# Fitting a nanobody to a Streptomyces recombinase

How does a binder grip a surface where charged and oily side chains sit side by side? Burying a charge costs hydration unless a partner replaces the water, while hydrocarbon needs a close fit. This site on a Streptomyces protein with a resolvase/invertase-type recombinase catalytic domain poses both problems.

Target: MRPPSGTPLAFIYDRCATDRKVILRLRLDACRAQAEELGWEIAGEWVDDGDNALTNDRRPAFDSMCDVMAEYGRARLVLCLVHDWDRIARDGIASSVLRRRVMLAGGHCETASGESDDHAPGALATPSVRVP

Starting nanobody: QVQLVESGGGLVQAGGSLRLSCAASGLTISSYALGWFRQAPGKEREFVAAITRVDITNYADSVKGRFTISRDNSKNTQYLQMNSLKPEDTAVYYCAAAKYISPDFEDEVDYWGQGTQVTVSS

Modelled complex:
């Protein structure tokens, strides 16, 4: 049984290396559309751009998103919604670390195509392997 | 007729504080994401802060820790508390309402206020 509200809070995350605003808009639109299709409430959008989008260890927007998720996750279902797993990280070890931070904040990660990591703690989604 | 009217701008010394208000009429703010943008002379308008329908906030890095967005649905008004002001904060500040308030896509804003001038002298 879900919390009294019954509506998950989707925290949309993206990272967008240097001046790729057209692609960023498309990815955010896809996340918004998925949340609307599933009846999720959108908590907000966090985007790491420029130099912050290029590293795995300096992600101020991701850090801020996790802090807010931890605050709301005590009472609400929270999840991190990304367009694709590369928005988190392309490197499998970095991806596992960042997804674990979302789990420690009380949530899990989903993609705009419906992939989810909430059933396999520690399982890594590489570009060639996804859980349907 | 929807109107968003900012107030509270003015001249302030560096290190000082101002509180901007944005009163709405013709819409019920509890149904919207709300935000603030600013435009300095000779620059493009930039995102400052947003608050969602569920009261989750987001801030531009340049103002994080100094500015606080809030809303009072009973007064149909949103606020921007600006502390530790710097000369770089000098701009016209615009309030906004939309389904989404995105740092990168101000063309998604449904309603804009007229703007209020904030000037921070050194």
């Amino acid at each position: 049984m879900r919390p009294p509200s019954g509506t998950p809070l989707a925290f949309i995350y993206d990272r967008c290396a240097t001046d790729r605003k057209v692609i960023l808009r498309l990815r955010l639109d896809a996340c918004r559309a998925q949340a609307e299709e599933l009846g999720w409430e959108i908590a907000g959008e966090w985007v790491d751009d420029g130099d912050n989008a290029l590293t795995n260890d300096r992600r101020p927007a991701f850090d801020s998103m996790c802090d807010v998720m931890a605050e709301y996750g005590r009472a609400r279902l929270v999840l991190c919604l990304v367009h694709d797993w590369d928005r988190i990280a392309r490197d499998g070890i970095a991806s596992s670390v960042l997804r674990r931070r979302v789990m420690l904040a009380g949530g899990h990660c989903e993609t705009a195509s419906g992939e989810s990591d909430d059933h396999a703690p520690g399982a890594l989604a590489t570009p060639s392997v996804r859980v349907p | 007729q929807v109107q968003l009217v900012e107030s509270g701008g003015g001249l302030v010394q560096a290190g000082g504080s101002l509180r901007l208000s944005c009163a709405a009429s013709g819409l019920t703010i509890s149904s919207y994401a709300l935000g603030w943008f600013r435009q300095a002379p000779g620059k493009e308008r930039e995102f400052v802060a947003a608050i969602t329908r569920v009261d989750i906030t987001n801030y531009a890095d340049s103002v994080k820790g100094r500015f606080t967005i809030s809303r009072d649905n009973s007064k149909n008004t949103q606020y921007l508390q600006m502390n530790s002001l710097k000369p770089e904060d000098t701009a016209v500040y615009y309030c906004a309402a939309a389904k989404y308030i995105s740092p990168d896509f101000e063309d998604e804003v449904d309603y804009w206020g007229q703007g209020t001038q904030v000037t921070v002298s050194s």

Numbering is sequential along each chain and follows no antibody scheme. Every structure here is predicted, and every effect comes from comparing computed interfaces rather than from experiment. Each design mutates the running best, initially the starting nanobody.

## 1. F105->W/E108->Y

In the binder's CDR3 loop, F105 rests on target helix residues K21, L24, R25 and L28, while E108 forms salt bridges with target R25 and R32, near D29. Does F105->W/E108->Y affect binding?

It seems to: predicted binding weakens sharply. No reliable pose emerges, so crowding and lost charge are only possible explanations.

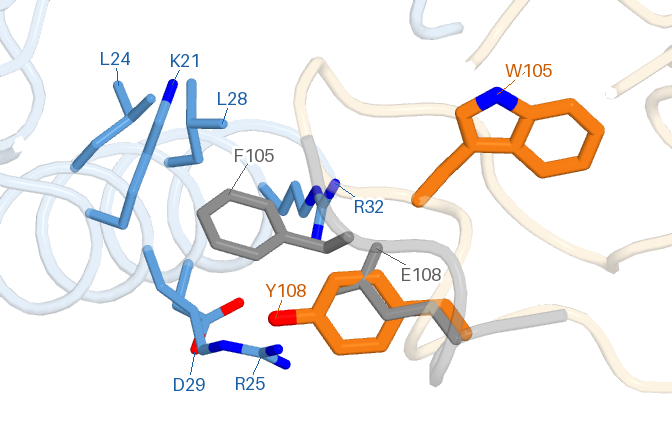
F105->W/E108->Y laid onto the earlier pose, with old side chains gray, new ones orange, and target residues including L24, R25 and R32 blue. Here and below, any dashes link polar atoms that lie close in one sampled model; the description keeps to bonds found in a majority of the models.

## 2. T52->K/D55->L/N58->L

In CDR2, T52 touches target A43, D55 grazes target Y72, and N58 hydrogen-bonds to the backbone of target E45. Is T52->K/D55->L/N58->L predicted to bind more strongly?

No, it appears weaker. K52 contacts target A43 and G44, and L58 meets target W46. Leucine's side chain cannot hydrogen-bond, and binder D104 loses its salt bridge to target K21; either may contribute.

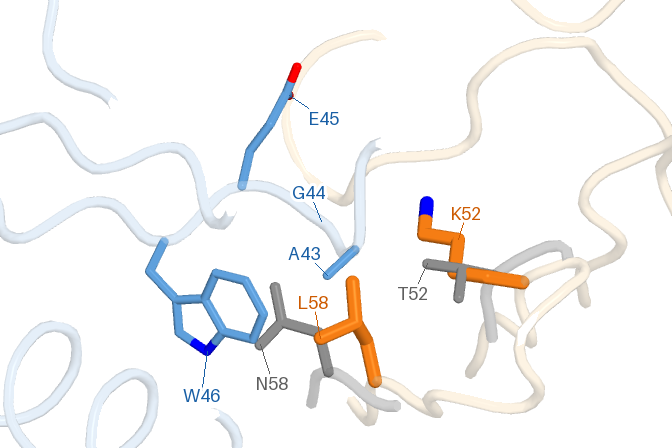
T52->K/N58->L beside target A43, G44, E45 and W46.

## 3. I56->V/D104->I

CDR2's I56 nestles among target F11, A43, W46, V68 and Y72. CDR3's D104 touches target L24 and pairs with K21, but lies near the target's acidic D49. Does I56->V/D104->I improve recognition?

Yes, predicted recognition improves, and this becomes the running best. V56 retains target F11, A43 and Y72, I104 contacts target K21, L24 and V47, and binder P103 gains target E45. Relieving repulsion from D49 may outweigh the lost salt bridge, though neither mutation is tested alone.

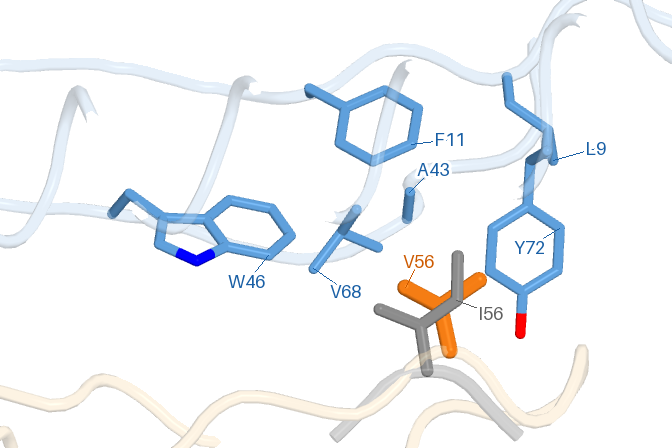
I56->V among target F11, A43, W46, V68 and Y72.

## 4. V56->S/E108->Y

Binder V56 lies against target F11, A43 and Y72, and E108 pairs with target R25 and R32. Can you tell whether V56->S/E108->Y affects binding?

It seems to: modelled binding weakens. S56 keeps only Y72. Y108 touches both arginines and hydrogen-bonds to target R25 and D29, while binder K99 loses its salt bridge to target E36. The new bonds probably cannot repay the lost charge pairing and nonpolar contact.

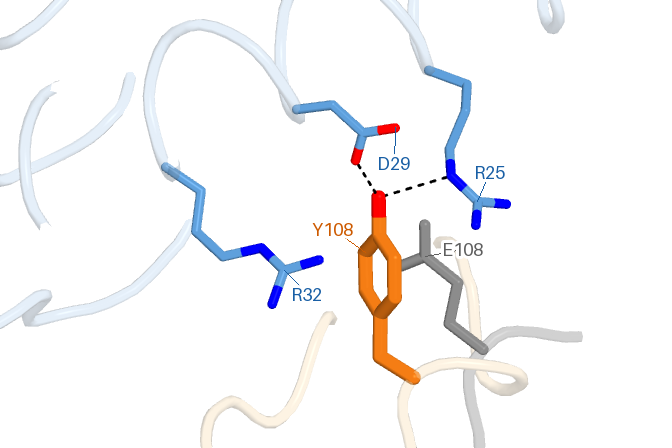
E108->Y with target R25, D29 and R32.

## 5. D55->L/Y100->M/I104->F

Binder D55 makes a backbone hydrogen bond to target Y72. CDR3's Y100 touches target R32 and I42 and hydrogen-bonds to E36, while I104 covers target K21, L24 and V47. Is D55->L/Y100->M/I104->F predicted to bind more strongly?

No, it appears weaker. L55 keeps the backbone bond, M100 meets target I42 and E45, and F104 meets target L24, V47 and D49. Losing the E36 bond may hurt, as may setting a nonpolar ring against a carboxylate.

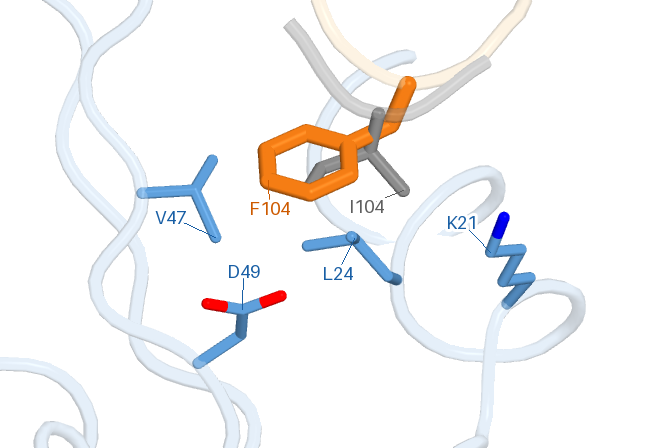
I104->F with target K21, L24, V47 and D49.

## 6. S102->G/E108->Y

CDR3's S102 only brushes target R32 and E45, while E108 holds the target's arginine pair. Does S102->G/E108->Y improve recognition?

No, predicted recognition is far worse, with no dependable pose to inspect. Tyrosine removes a charge, and glycine may also loosen the loop.

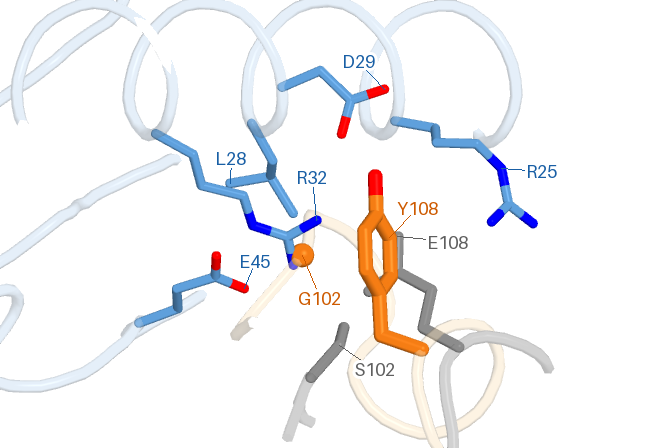
S102->G/E108->Y laid onto the earlier pose, near target R25, R32 and E45.

## 7. Y100->A/S102->N/F105->L

Binder Y100 engages target R32, E36 and I42, S102 skims the surface, and F105 lies on the target helix. Does Y100->A/S102->N/F105->L affect binding?

It seems to: computed binding falls steeply. The binder's placement is uncertain, but removing both aromatic rings plausibly strips away too much packing surface.

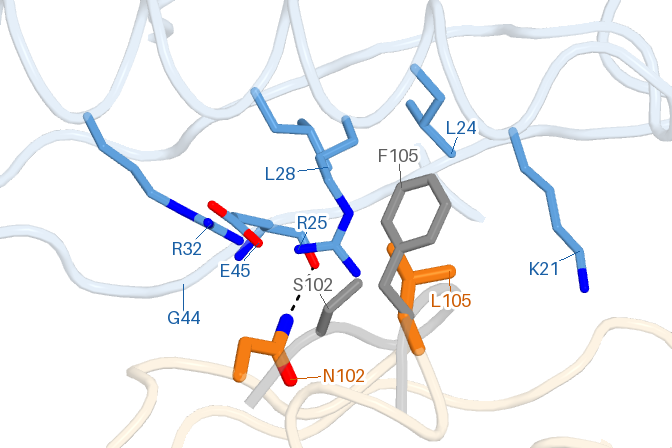
S102->N/F105->L near target L24, R25, L28, R32 and E45.

## 8. Y100->H/P103->R/I104->Y

Binder Y100 bonds to target E36, P103 touches target E45, and I104 covers target K21, L24 and V47. Is Y100->H/P103->R/I104->Y predicted to bind more strongly?

Yes, it appears stronger and becomes the running best. H100 keeps only target R32, and R103 has no lasting partner. Y104 touches target L24 and V47 and hydrogen-bonds to D49, which phenylalanine could not do. Binder T52 gains a hydrogen bond to target A43's backbone, although N58 loses its bonds. The tyrosine hydroxyl is an attractive explanation, but the mutations cannot be separated.

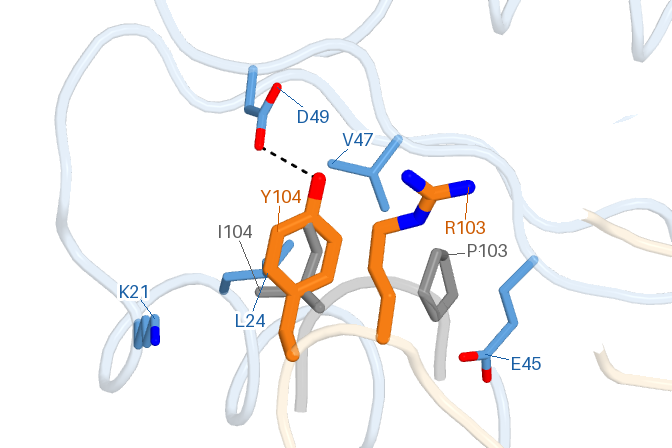
P103->R/I104->Y with target K21, L24, E45, V47 and D49.

## 9. S102->Y/F105->N

Binder S102 makes little contact, while F105 now rests on target K21, L24 and R25. Does S102->Y/F105->N improve recognition?

No, predicted recognition worsens greatly. Y102 reaches target L28, E45 and V47, but N105 finds no stable contact, and binder R53 loses its salt bridge to target E41. The added ring apparently cannot replace the one removed.

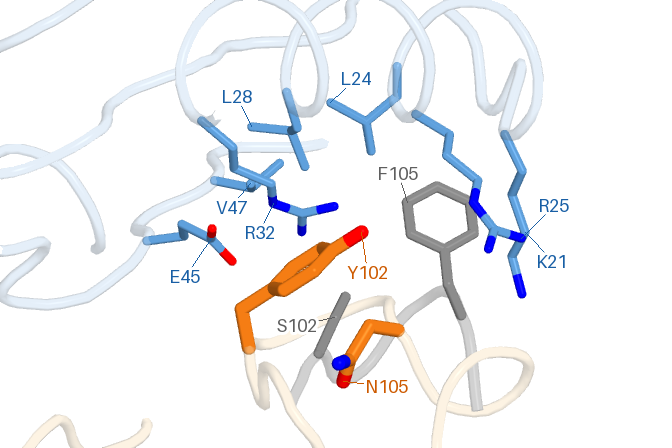
S102->Y/F105->N with target K21, L24, R25, L28, E45 and V47.

## 10. R53->K/V56->L

CDR2's R53 pairs with E41 in a target loop, and V56 now touches target A43, W46, V68 and Y72. Does R53->K/V56->L affect binding?

It seems to: predicted binding weakens. K53 loses the salt bridge, and L56 trades target W46 for F11. Lysine keeps the charge but may lack arginine's reach, and leucine's shape may fit less well.

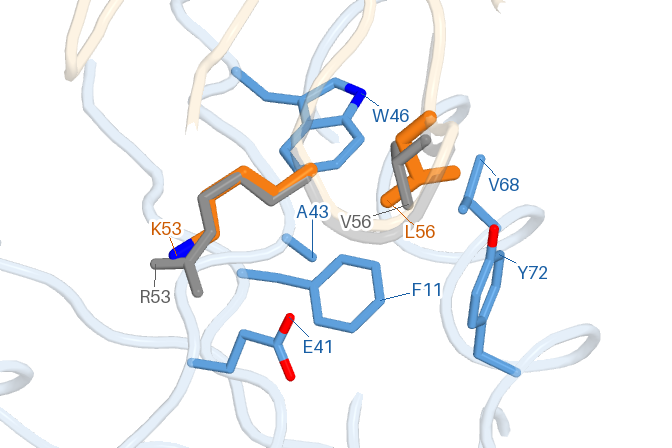
R53->K/V56->L with target F11, E41, W46 and Y72.

## 11. N58->Q/A98->G

Binder N58 now only grazes target E45, and CDR3's A98 has no persistent target contact. Is N58->Q/A98->G predicted to bind more strongly?

Yes, it appears stronger, and both mutations enter the running best. Q58 hydrogen-bonds to the backbone of E45, on a target strand, and binder V54 trades target L9 for Y72. Glutamine's extra length probably restores the bond, though G98, still without contacts, could act through loop shape.

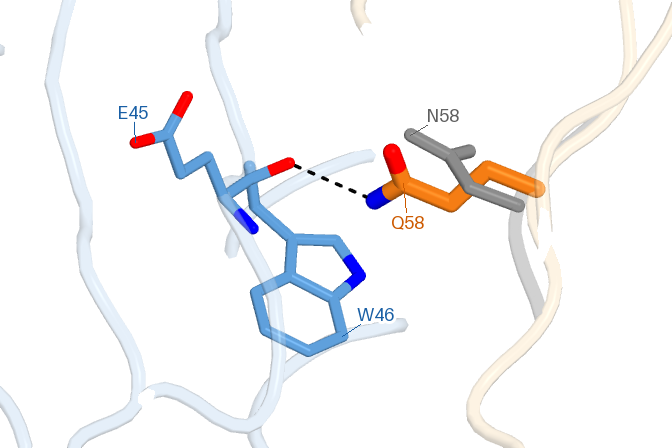
N58->Q beside target E45 and W46.

## 12. K99->R/F105->Q

CDR3's K99 pairs with target E36, and F105 covers target K21, L24 and R25. Does K99->R/F105->Q improve recognition?

No, modelled recognition is much worse. R99 preserves the salt bridge, whereas Q105 exchanges the ring's packing for a hydrogen bond to target D29. The lost ring is the likelier cause, though CDR2 contacts also rearrange.

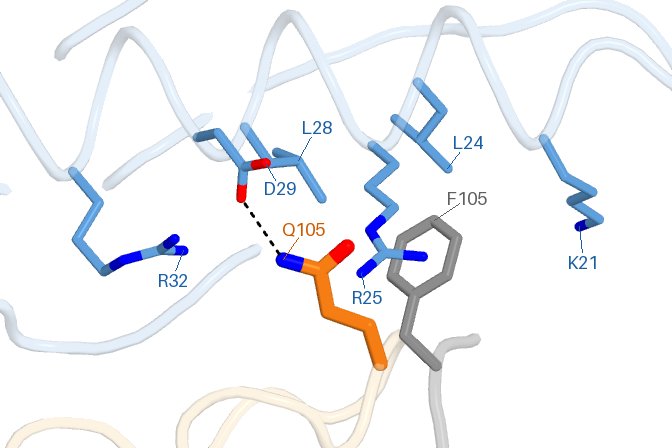
F105->Q with target K21, L24, R25 and D29.

## 13. D55->N/E108->T

Binder D55 lightly touches target Y72, and E108 bridges target R25 and R32 despite nearby D29. Does D55->N/E108->T affect binding?

It seems to: computed binding weakens. N55 makes a backbone hydrogen bond to Y72, but T108 merely leans on R32. The salt bridges seem worth more than any relief from D29's like charge.

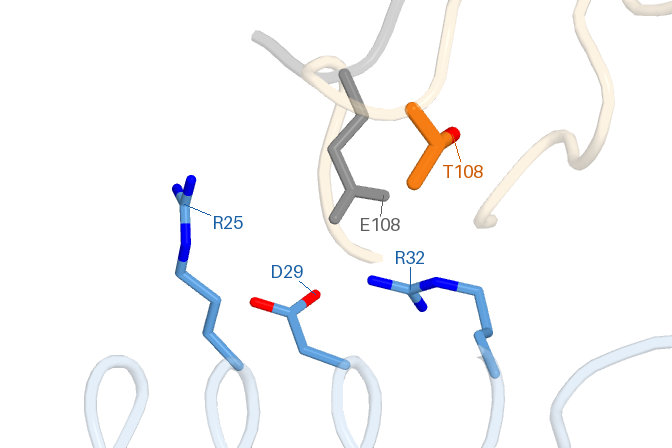
E108->T with target R25, D29 and R32.

## 14. V54->G/K99->Y

CDR2's V54 contacts target E41, A43 and Y72, and K99 pairs with target E36. Is V54->G/K99->Y predicted to bind more strongly?

No, it appears far weaker. G54 scarcely reaches E41, and Y99 only brushes E36. The pose shifts and binder R53 loses its salt bridge, suggesting that one or both original residues help seat the binder.

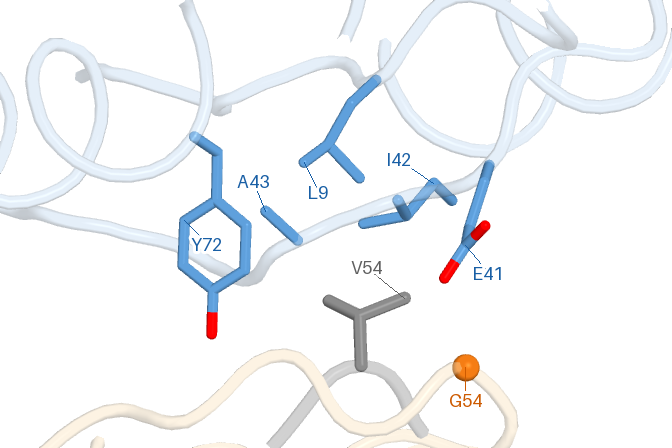
V54->G with target L9, E41, I42, A43 and Y72.

## 15. Q58->M/E108->Q

Binder Q58 bonds to target E45's backbone, and E108 holds the target arginines. Does Q58->M/E108->Q improve recognition?

No, predicted recognition drops sharply. M58 touches E45 without the bond, Q108 hardly meets the arginines, and binder Y104 loses its bond to target D49. Glutamine nearly matches glutamate's shape, so charge probably matters, although M58 may share the blame.

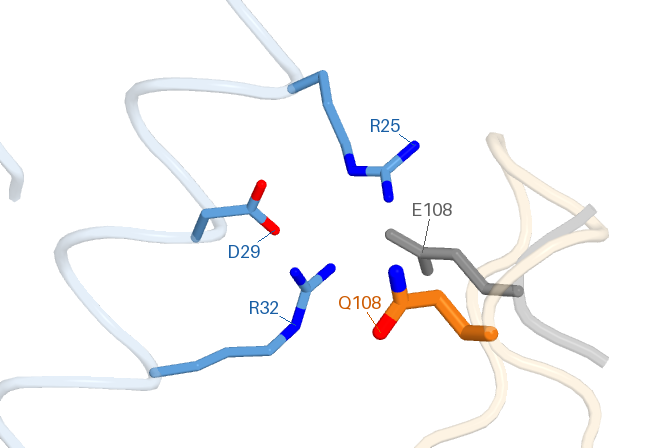
E108->Q with target R25, D29 and R32.

## 16. R53->K/K99->F/H100->Q

Binder R53 and K99 pair with target E41 and E36 respectively, and H100 lies against target R32. Does R53->K/K99->F/H100->Q affect binding?

It seems to: modelled binding weakens. Q100 still contacts R32, but both salt bridges disappear, which likely explains the decline.

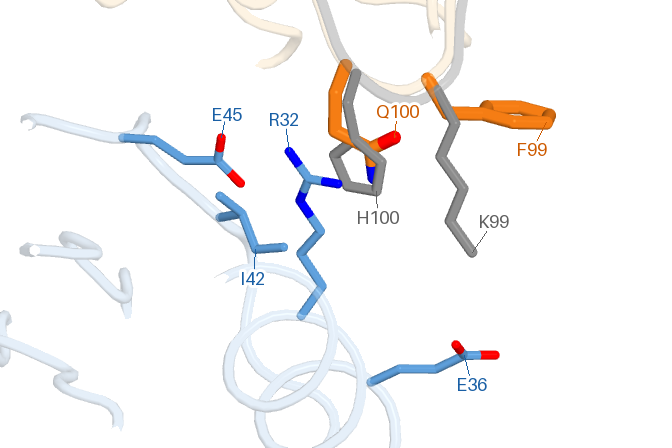
K99->F/H100->Q with target R32, E36, I42 and E45.

## 17. V54->F/F105->V

Binder V54 sits against target E41, A43 and Y72, and F105 against target K21, L24 and R25. Is V54->F/F105->V predicted to bind more strongly?

No, it appears far weaker, and no trustworthy pose shows why. Phenylalanine may crowd position 54, while valine may underfill 105.

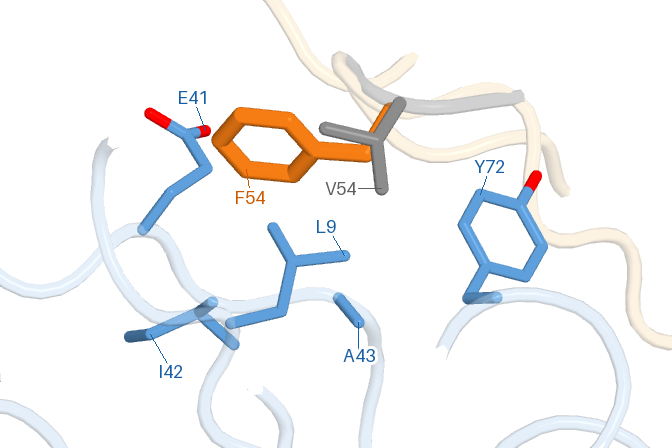
V54->F laid onto the earlier pose, near target E41, A43 and Y72.

## What does this target want?

Design 11 is the best overall, with far better predicted binding than the start. It carries I56->V/N58->Q/A98->G/Y100->H/P103->R/D104->Y.

Final nanobody: QVQLVESGGGLVQAGGSLRLSCAASGLTISSYALGWFRQAPGKEREFVAAITRVDVTQYADSVKGRFTISRDNSKNTQYLQMNSLKPEDTAVYYCAAGKHISRYFEDEVDYWGQGTQVTVSS

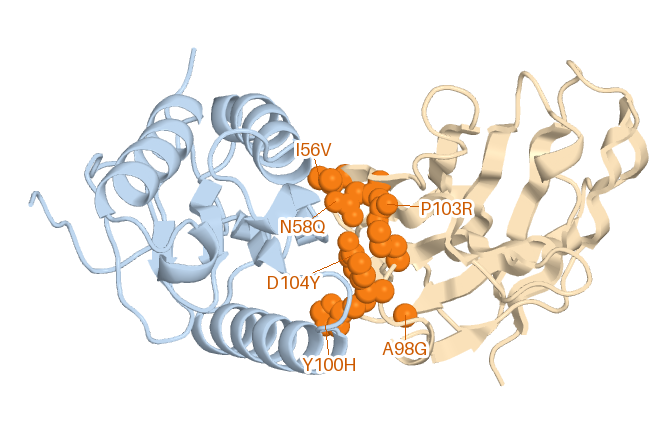
The final complex, with the target pale blue, the binder pale orange, and side chains that differ from the start as orange spheres.

In CDR3, the predictions favor phenylalanine at 105 against the target helix, flanked by complementary charges: binder D107 with target R25, E108 with target R25 and R32, and K99 with target E36. At 104, they favor a side chain that covers target L24 and V47, with tyrosine also able to bond to target D49.

In CDR2, they favor arginine at 53 for target E41, compact valines at 54 and 56, and polar side chains at 52 and 58 that reach the target's backbone.

Because the mutations come in groups, these preferences are inferences. Still, every design that replaces binder F105 or E108 is predicted to bind worse. The predictions argue against giving up that ring or neutralizing that charge, even in exchange for a new hydrogen bond.